# Reading a minibinder's interface with a Pseudomonas lectin domain

The target is a jacalin-type lectin domain-containing protein from Pseudomonas, and the sequence shown may be just one domain of it. The site is a face of beta strands, mixing aromatic, aliphatic and charged side chains, bordered by loops.

Target sequence: MSRALQLNPSIMRINDPAFLTATINGGTGPHLRIIKVPSPLNFNSTSTPSLTWKTYPQGELLVLSAGHTKNGTTVRFEIVFFVKPLTGQYPISGDSDRNALTYYSDPVAGTLHKGVEGTLNIEYDEINETLRGTFYGRFDQGGVEGADLFPINGEFLAYGGQSSKKSK

Starting binder sequence: EREREREKRRIKKMLKGPFRKMLRKLYKEIRLVRRLLALASSSSPPPPPPPSSSPVSEETFVALVDPVIALELLQYRILQEVDR

The two are predicted to dock like this:
């Protein structure tokens, strides 16, 4: 029953609140000796995730950004697309020629972790500016050589918040 | 043909080294700045801070992450040009 409701792609997006939930470094105690990986966290976005086209000198990219605020500090999870996304499966990869990136960041620890292995599955509705999906990834220590990876797995739903592009 | 694809891979390999080096330097700067900001926050005199009014550290954090994303986008665009 509940699985069928989740598999039914909801056209009623106005009734579904935006969110991002994830398990950060879940489940394994053996990595406790490794102070480079973040502490386990059940990430639940505490403000509405944003879905925003950002302009850079090199081009535009689409950013989903979600924050989890606890005790006055915010960790963030971000998904970045270098081109308009298509519904489908994307690799989570450290290769420079892919067109999507995932990041988890902690300002107190001063760390930025990049997804380097895994899978991102999305549904993108350009007309209604809706992005939803799941991800199962392994994340690095901010680009430092073969340090231990840690898992981040989650799901999300986000809406674009600006006026729609009428010209196509 | 096959030679052209081989040469593209060689060029992309040569470009990845410098980008990785620049990204590593940028990550080091980000870590240093964030440690200094966290240290200044914890070692400052303790005014009774309003708990929700320290978005400054979040704005500073976002501003420091943008250069990483911009560098990754630059790398992506250059590698796309090599593939053309």
């Amino acid at each position: 029953m509940s699985r069928a409701l989740q598999l039914n792609p909801s056209i009623m997006r106005i009734n579904d609140p935006a969110f991002l939930t994830a398990t950060i470094n879940g489940g394994t105690g053996p990595h406790l000796r490794i102070i480079k990986v973040p502490s386990p966290l059940n990430f639940n976005s505490t403000s509405t995730p944003s879905l925003t086209w950002k302009t850079y000198p090199q081009g535009e990219l689409l950013v989903l950004s979600a924050g989890h605020t606890k005790n006055g500090t915010t960790v963030r999870f971000e998904i970045v697309f270098f081109v308009k996304p298509l519904t489908g499966q994307y690799p989570i990869s450290g290769d420079s020629d892919r067109n999507a990136l995932t990041y988890y960041s902690d300002p107190v620890a001063g760390t930025l972790h990049k997804g380097v292995e895994g899978t991102l599955n999305i549904e993108y509705d350009e007309i209604n500016e809706t992005l939803r999906g799941t991800f199962y990834g392994r994340f690095d220590q901010g680009g430092v050589e073969g340090a231990d990876l840690f898992p981040i797995n989650g799901e999300f739903l986000a809406y674009g918040g600006q006026s729609s592009k009428k010209s196509k | 043909e096959r030679e052209r694809e081989r040469e593209k891979r060689r060029i992309k390999k040569m470009l990845k080294g410098p980008f990785r080096k620049m990204l590593r330097k940028l990550y080091k700067e980000i870590r240093l700045v964030r440690r200094l900001l966290a240290l200044a926050s914890s070692s400052s005199p303790p005014p009774p801070p309003p708990p929700s009014s320290s978005p400054v550290s979040e704005e500073t954090f976002v501003a420091l992450v943008d250069p990483v994303i911009a560098l990754e986008l630059l790398q992506y665009r250059i590698l796309q040009e090599v593939d053309r």

The 84-residue binder meets the site with two helices. Its second helix lies across target Y56, F82 and Y103, while the first passes target D97, L112 and G142. All the complexes here are computer models, and every outcome is a prediction drawn from them, with nothing measured. Each variant is compared with the reference, the best design up to that point.

## K to R at position 16

Binder K16, in the first helix, only grazes target D95 and S96. What happens with arginine in its place?

Computed binding stays about level, and the starting design remains the reference. R16 finds no lasting partner, so the swap probably just exchanges one loosely engaged positive charge for another.

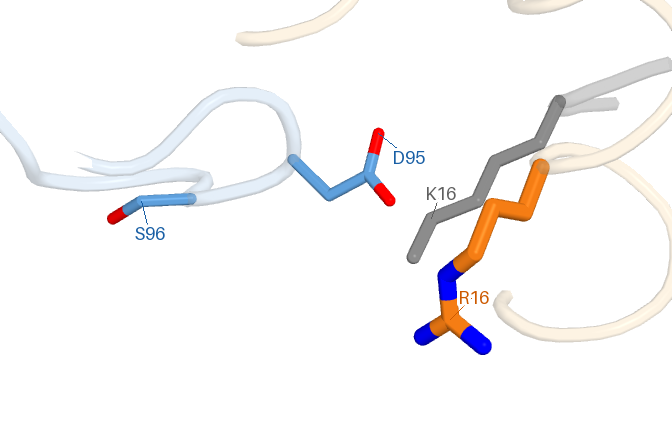
K to R at position 16 near target D95 and S96, with the old side chain gray, the new one orange and target residues blue. Dashes in these pictures mark polar contacts in a single prediction; some don't hold up in repeat predictions, and the text doesn't count them.

## E to Y at position 58, I to L at position 69

In the second helix, binder E58 hydrogen-bonds to target T74, and binder I69 rests on target Y56. How does this pair of mutations fare?

There is little change in computed binding, and neither is kept. Y58 hydrogen-bonds to target R76 and touches P107, while L69 moves to target Y103. Both seem to trade old contacts for comparable ones.

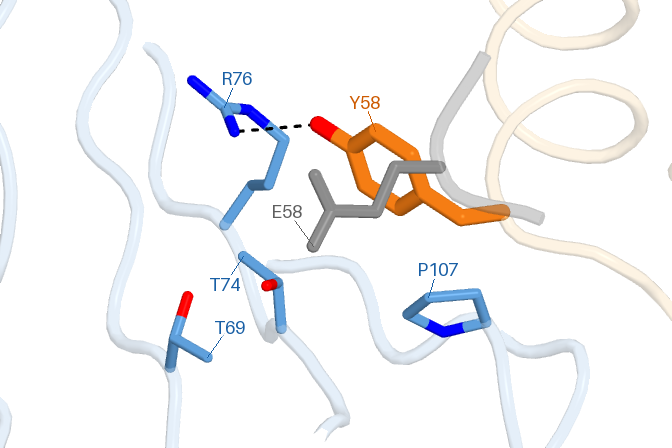
E to Y at position 58, with target T69, T74, R76 and P107.

## Y to W at position 76

Binder Y76 sits against target F82 and the loop from D97 to N99. What does a larger ring do here?

Computed binding holds steady, so tyrosine stays. W76 touches target F82, V83 and D97 and hydrogen-bonds to the backbone of R98. The spot appears to accommodate extra bulk without rewarding it.

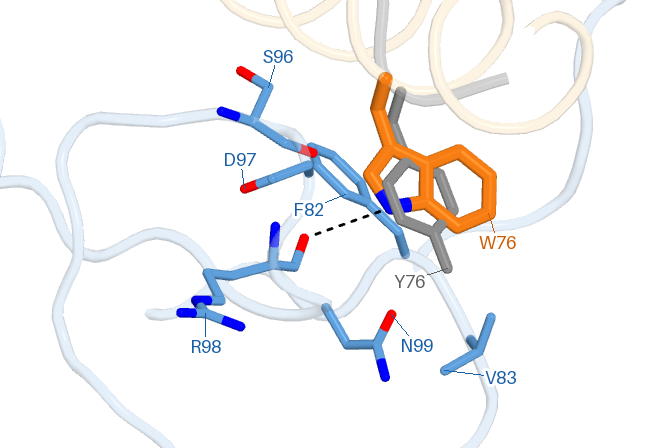
Y to W at position 76, with target F82, V83 and S96 through N99.

## I to F at position 69, L to K at position 74

Binder I69 contacts target Y56, and binder L74 contacts target Q58. What follows from adding a ring and a charge together?

Computed binding goes up sharply, and this variant becomes the reference. F69 keeps target Y56 and also reaches E78, V80 and Y103, while K74 still lies against target Q58. Fuller coverage of the strands by the ring is the likeliest explanation, though neither mutation is tested alone.

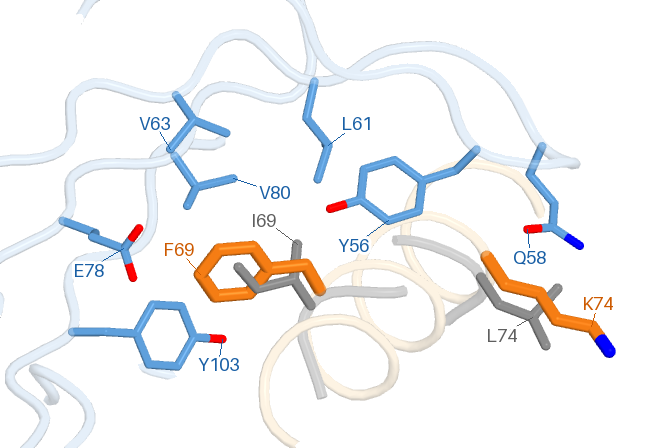
I to F at position 69 and L to K at position 74, with target Y56, Q58, E78, V80 and Y103.

## R to M at position 34, F to Q at position 61, V to M at position 65

Binder R34 hydrogen-bonds to the backbone of target A109. Binder F61 covers target S105 through P107, G110 and T111, and binder V65 touches target L112. How does the interface respond when all three change?

Computed binding goes down steeply, with no reliable placement of the binder, and the variant is discarded. Replacing the broad F61 ring with a flexible polar chain could be costly, but the three effects cannot be separated.

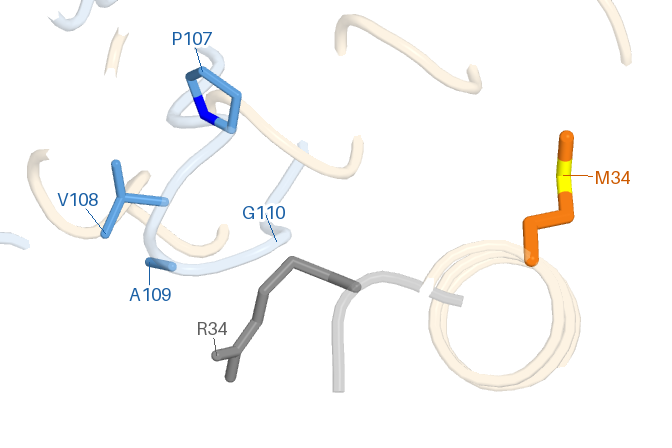
R to M at position 34, overlaid on the earlier pose, with target P107 through G110.

## E to K at position 72, Y to N at position 76

Binder E72 forms a salt bridge with target K114, hydrogen-bonds to Y103 and touches F82 and L101. Binder Y76 leans on target F82 and V83. What comes of reversing the charge and shrinking the ring position?

The model no longer settles on a trustworthy complex, and computed binding falls far. The reference stands. Lysine would face the like charge of target K114, and asparagine offers F82 less surface, so either or both could be responsible.

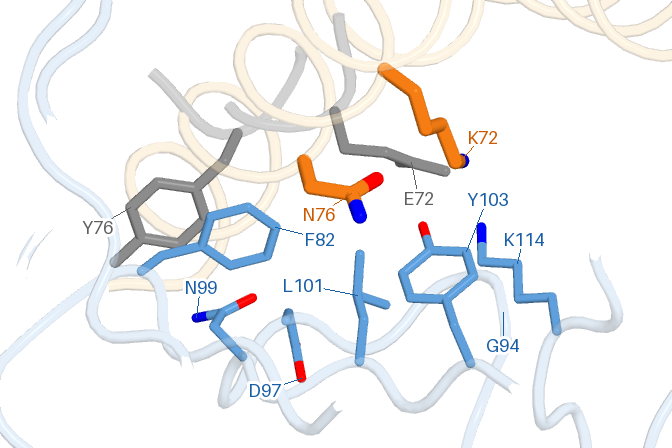
E to K at position 72 and Y to N at position 76, overlaid on the earlier pose, with target F82, L101, Y103 and K114.

## V to R at position 62

Binder V62, in the second helix, has no consistent contact with the target. Does a long, charged side chain make a difference?

Computed binding goes up, and R62 joins the reference. It forms a salt bridge with target E78, which valine cannot do. That pairing apparently outweighs the nearby positive charge of target R76.

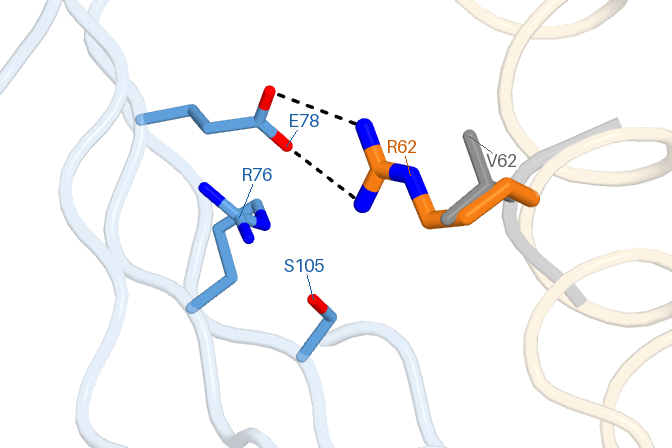
V to R at position 62, with target R76, E78 and S105.

## A to R at position 38

Binder A38, in the first helix, also lacks a regular partner. What does arginine do here?

Computed binding hardly moves, and alanine is retained. R38 stays clear of the target, and a charge with nothing to pair with presumably adds little.

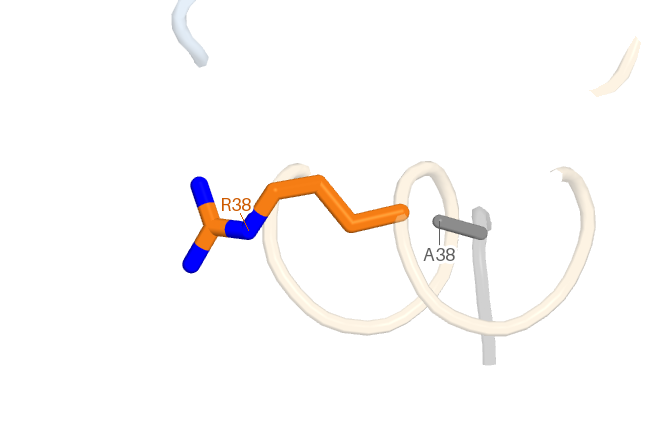
A to R at position 38, with the old binder overlaid on the new pose and no target residue close enough to draw.

## Y to R at position 76

Binder Y76 now touches target F82, V83, D97 and R98 and hydrogen-bonds to N99. How does arginine compare?

Computed binding goes down a long way, so the mutation is dropped. The new arginine still meets target F82 and hydrogen-bonds to N99 and the R98 backbone. However, the binder shifts, and its K12 and K16 lose their salt bridges to the target's D95 and D97 loop. A flexible, charged chain may seat this end less well than a ring.

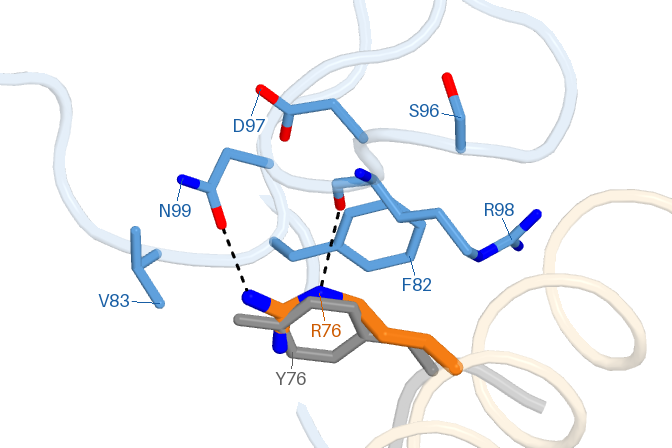
Y to R at position 76, with target F82, V83 and S96 through N99.

## I to L at position 30, A to G at position 70, Y to H at position 76

Binder I30 touches target G110 and L112, binder A70 rests on target Y56, and binder Y76 lies between target F82 and the N99 loop. What is the net effect of changing all three?

Computed binding goes down, leaving the reference as it is. L30 keeps only target L112, and G70 scarcely reaches target Y56. H76 retains target F82 and hydrogen-bonds to the backbones of S96 and R98. Thinner packing may explain the decline, but this variant cannot locate the cause.

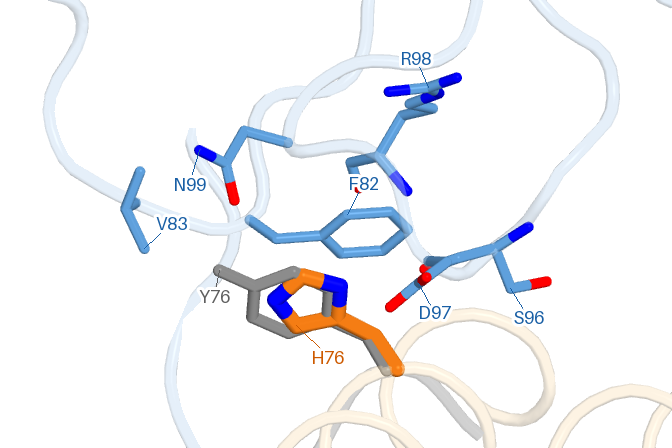
Y to H at position 76, with target F82, V83 and S96 through N99.

## A to G at position 70, Y to H at position 76

These mutations again replace the binder's methyl group on target Y56 and its tyrosine beside target F82. What happens when binder I30 is left alone?

Once more computed binding goes down and the variant is set aside, so the loss does not require L30. H76 makes the same backbone hydrogen bonds, while binder D66 again loses its side-chain hydrogen bond to target Y56. Glycine is a reasonable suspect, since it removes packing and tends to loosen helices, but it is not isolated from histidine.

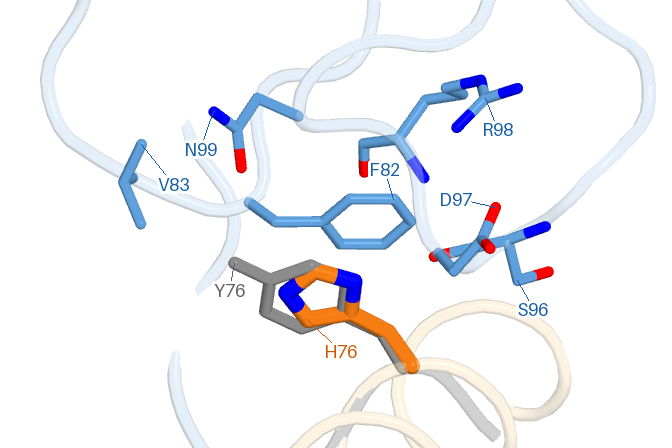
Y to H at position 76, with target F82, V83 and the loop from S96 to N99.

## R to G at position 34

In the current reference, binder R34 merely brushes target V108. What does removing its side chain do?

Computed binding goes up, making this the new reference. G34 sits lightly by target P107, V108 and G110, and binder L37 now meets target P107. Losing the bulk may let the first helix settle against this loop.

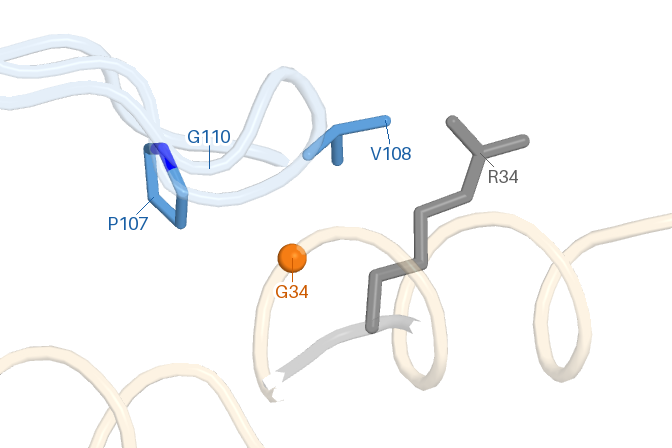
R to G at position 34, with target P107, V108 and G110.

## A to R at position 38, L to F at position 73, Y to H at position 76

Binder A38 now just skims target V108. Binder L73 lies among target Y56, Q58, G59, L61 and F82, with binder Y76 also against F82. How does this combination fare?

Computed binding goes up, and all three mutations carry forward. R38 hydrogen-bonds to the backbones of target V108 and A109, perhaps brought within reach by the earlier change at position 34. F73 keeps leucine's partners and adds target E60. H76 touches target F82 and bonds to the S96 and R98 backbones. No single mutation can claim the gain, but histidine is evidently tolerated here, which adds to the suspicion around G70.

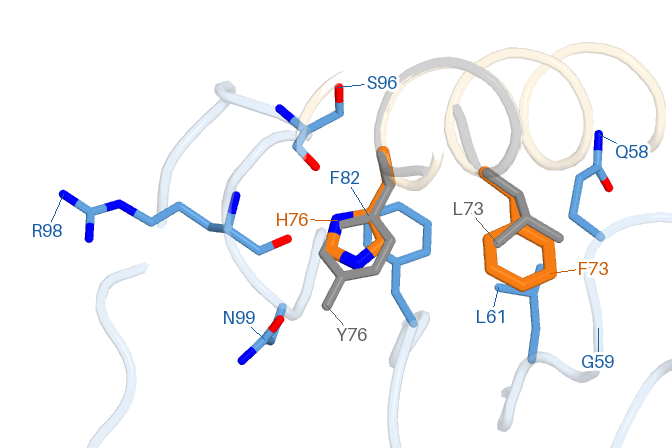
L to F at position 73 and Y to H at position 76, with target Q58, G59, L61, F82, S96 and R98.

## F to L at position 69, R to K at position 77, D to E at position 83

Binder F69 covers target E78, V80 and Y103. Binder R77 hydrogen-bonds to the backbone of target Q58, and binder D83 sits near the like-charged target D97. What do three fairly conservative swaps amount to?

Computed binding goes down heavily, and none is adopted. L69 loses target E78, K77 loses the backbone hydrogen bond, and E83 has no stable contact. This fits the idea that position 69 benefits from a ring, although the other mutations may share the cost.

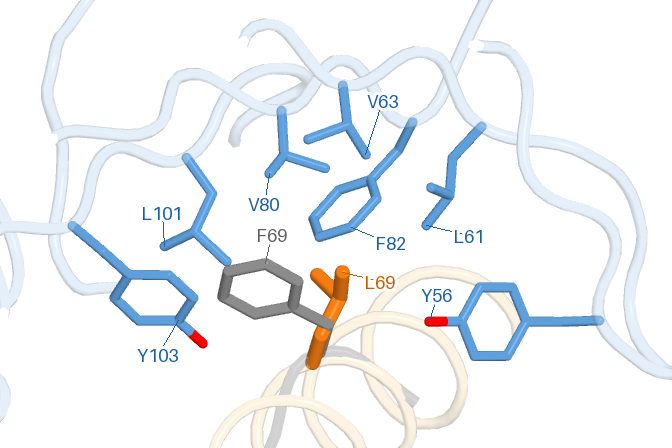
F to L at position 69, with target Y56, V80 and Y103.

## R to Y at position 77, Q to H at position 80

Binder R77 bonds to the target Q58 backbone, and binder Q80 to both the backbone and side chain of target D97. What happens with rings at these positions?

Computed binding goes down, so the reference holds. Y77 and H80 touch the same target residues but without the hydrogen bonds, and binder K16 loses its salt bridge to target D95. Simple contact seems a poor substitute for these polar links.

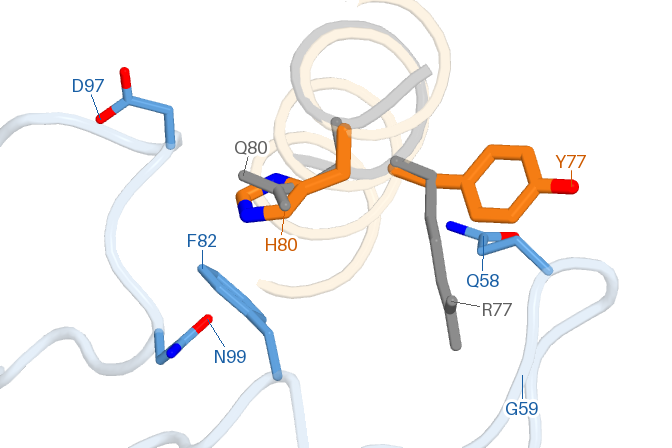
R to Y at position 77 and Q to H at position 80, with target Q58, G59, F82, D97 and N99.

## R to E at position 31, G to R at position 34, L to M at position 79

Binder R31 lightly touches target G110, G142 and V144, binder G34 skirts the target's P107 loop, and binder L79 rests on target D97. Where do these mutations lead?

The result is a large fall in computed binding, and they are not kept. E31 only grazes target G143, and M79 stays on target D97. R34 forms a salt bridge with target D140 and bonds to the L112 backbone, but the binder shifts, pulling its Y27 off L112. Renewed crowding at position 34 is plausible, though the charge reversal at 31 could also contribute.

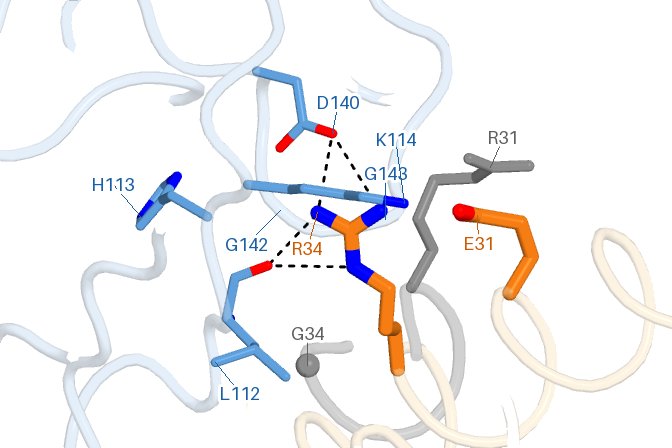
G to R at position 34 and R to E at position 31, with the old binder overlaid on the new pose, near target L112, D140, G142 and G143.

## What the predictions favor

The best design overall is the variant that introduces R38, F73 and H76, on top of G34, R62, F69 and K74. Its computed binding is far above that of the start, and its interface is modeled with confidence.

Final binder sequence: EREREREKRRIKKMLKGPFRKMLRKLYKEIRLVGRLLRLASSSSPPPPPPPSSSPVSEETFRALVDPVFALEFKQHRILQEVDR

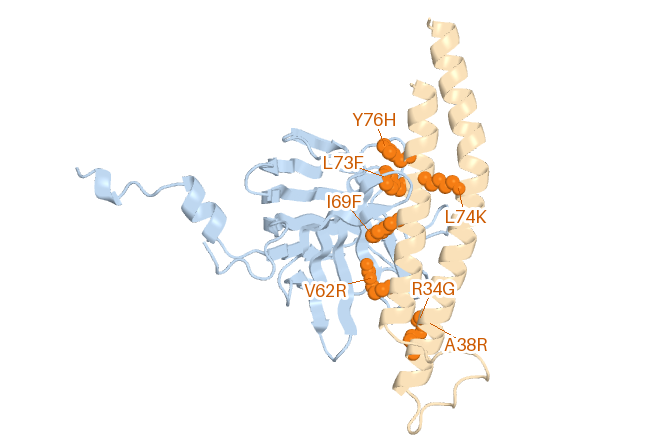
The whole final complex, with the target pale blue, the binder pale orange and side chains that differ from the start as orange spheres.

The predictions favor an aromatic face on the second helix: binder F61 by target P107, F69 over target V80 and Y103, and F73 between target Y56 and F82. Binder position 76 accepts tyrosine, tryptophan or, in the final setting, histidine. Around this core, the favored polar links are binder R62 with target E78, binder E72 with target K114, binder R77 with the target Q58 backbone, and binder Q80 with target D97.

On the first helix, the models favor glycine at 34 and accommodate arginine at 38 against the target's V108 loop. Binder Y27 and I30 cover target L112, while binder K12 and K16 pair with target D97 and D95.

The clearest thing to avoid is arginine at binder position 76. Combined mutations also caution against glutamine at 61, a return to leucine at 69, glycine at 70, a positive charge at 72, and replacing the hydrogen-bonding residues at 77 and 80.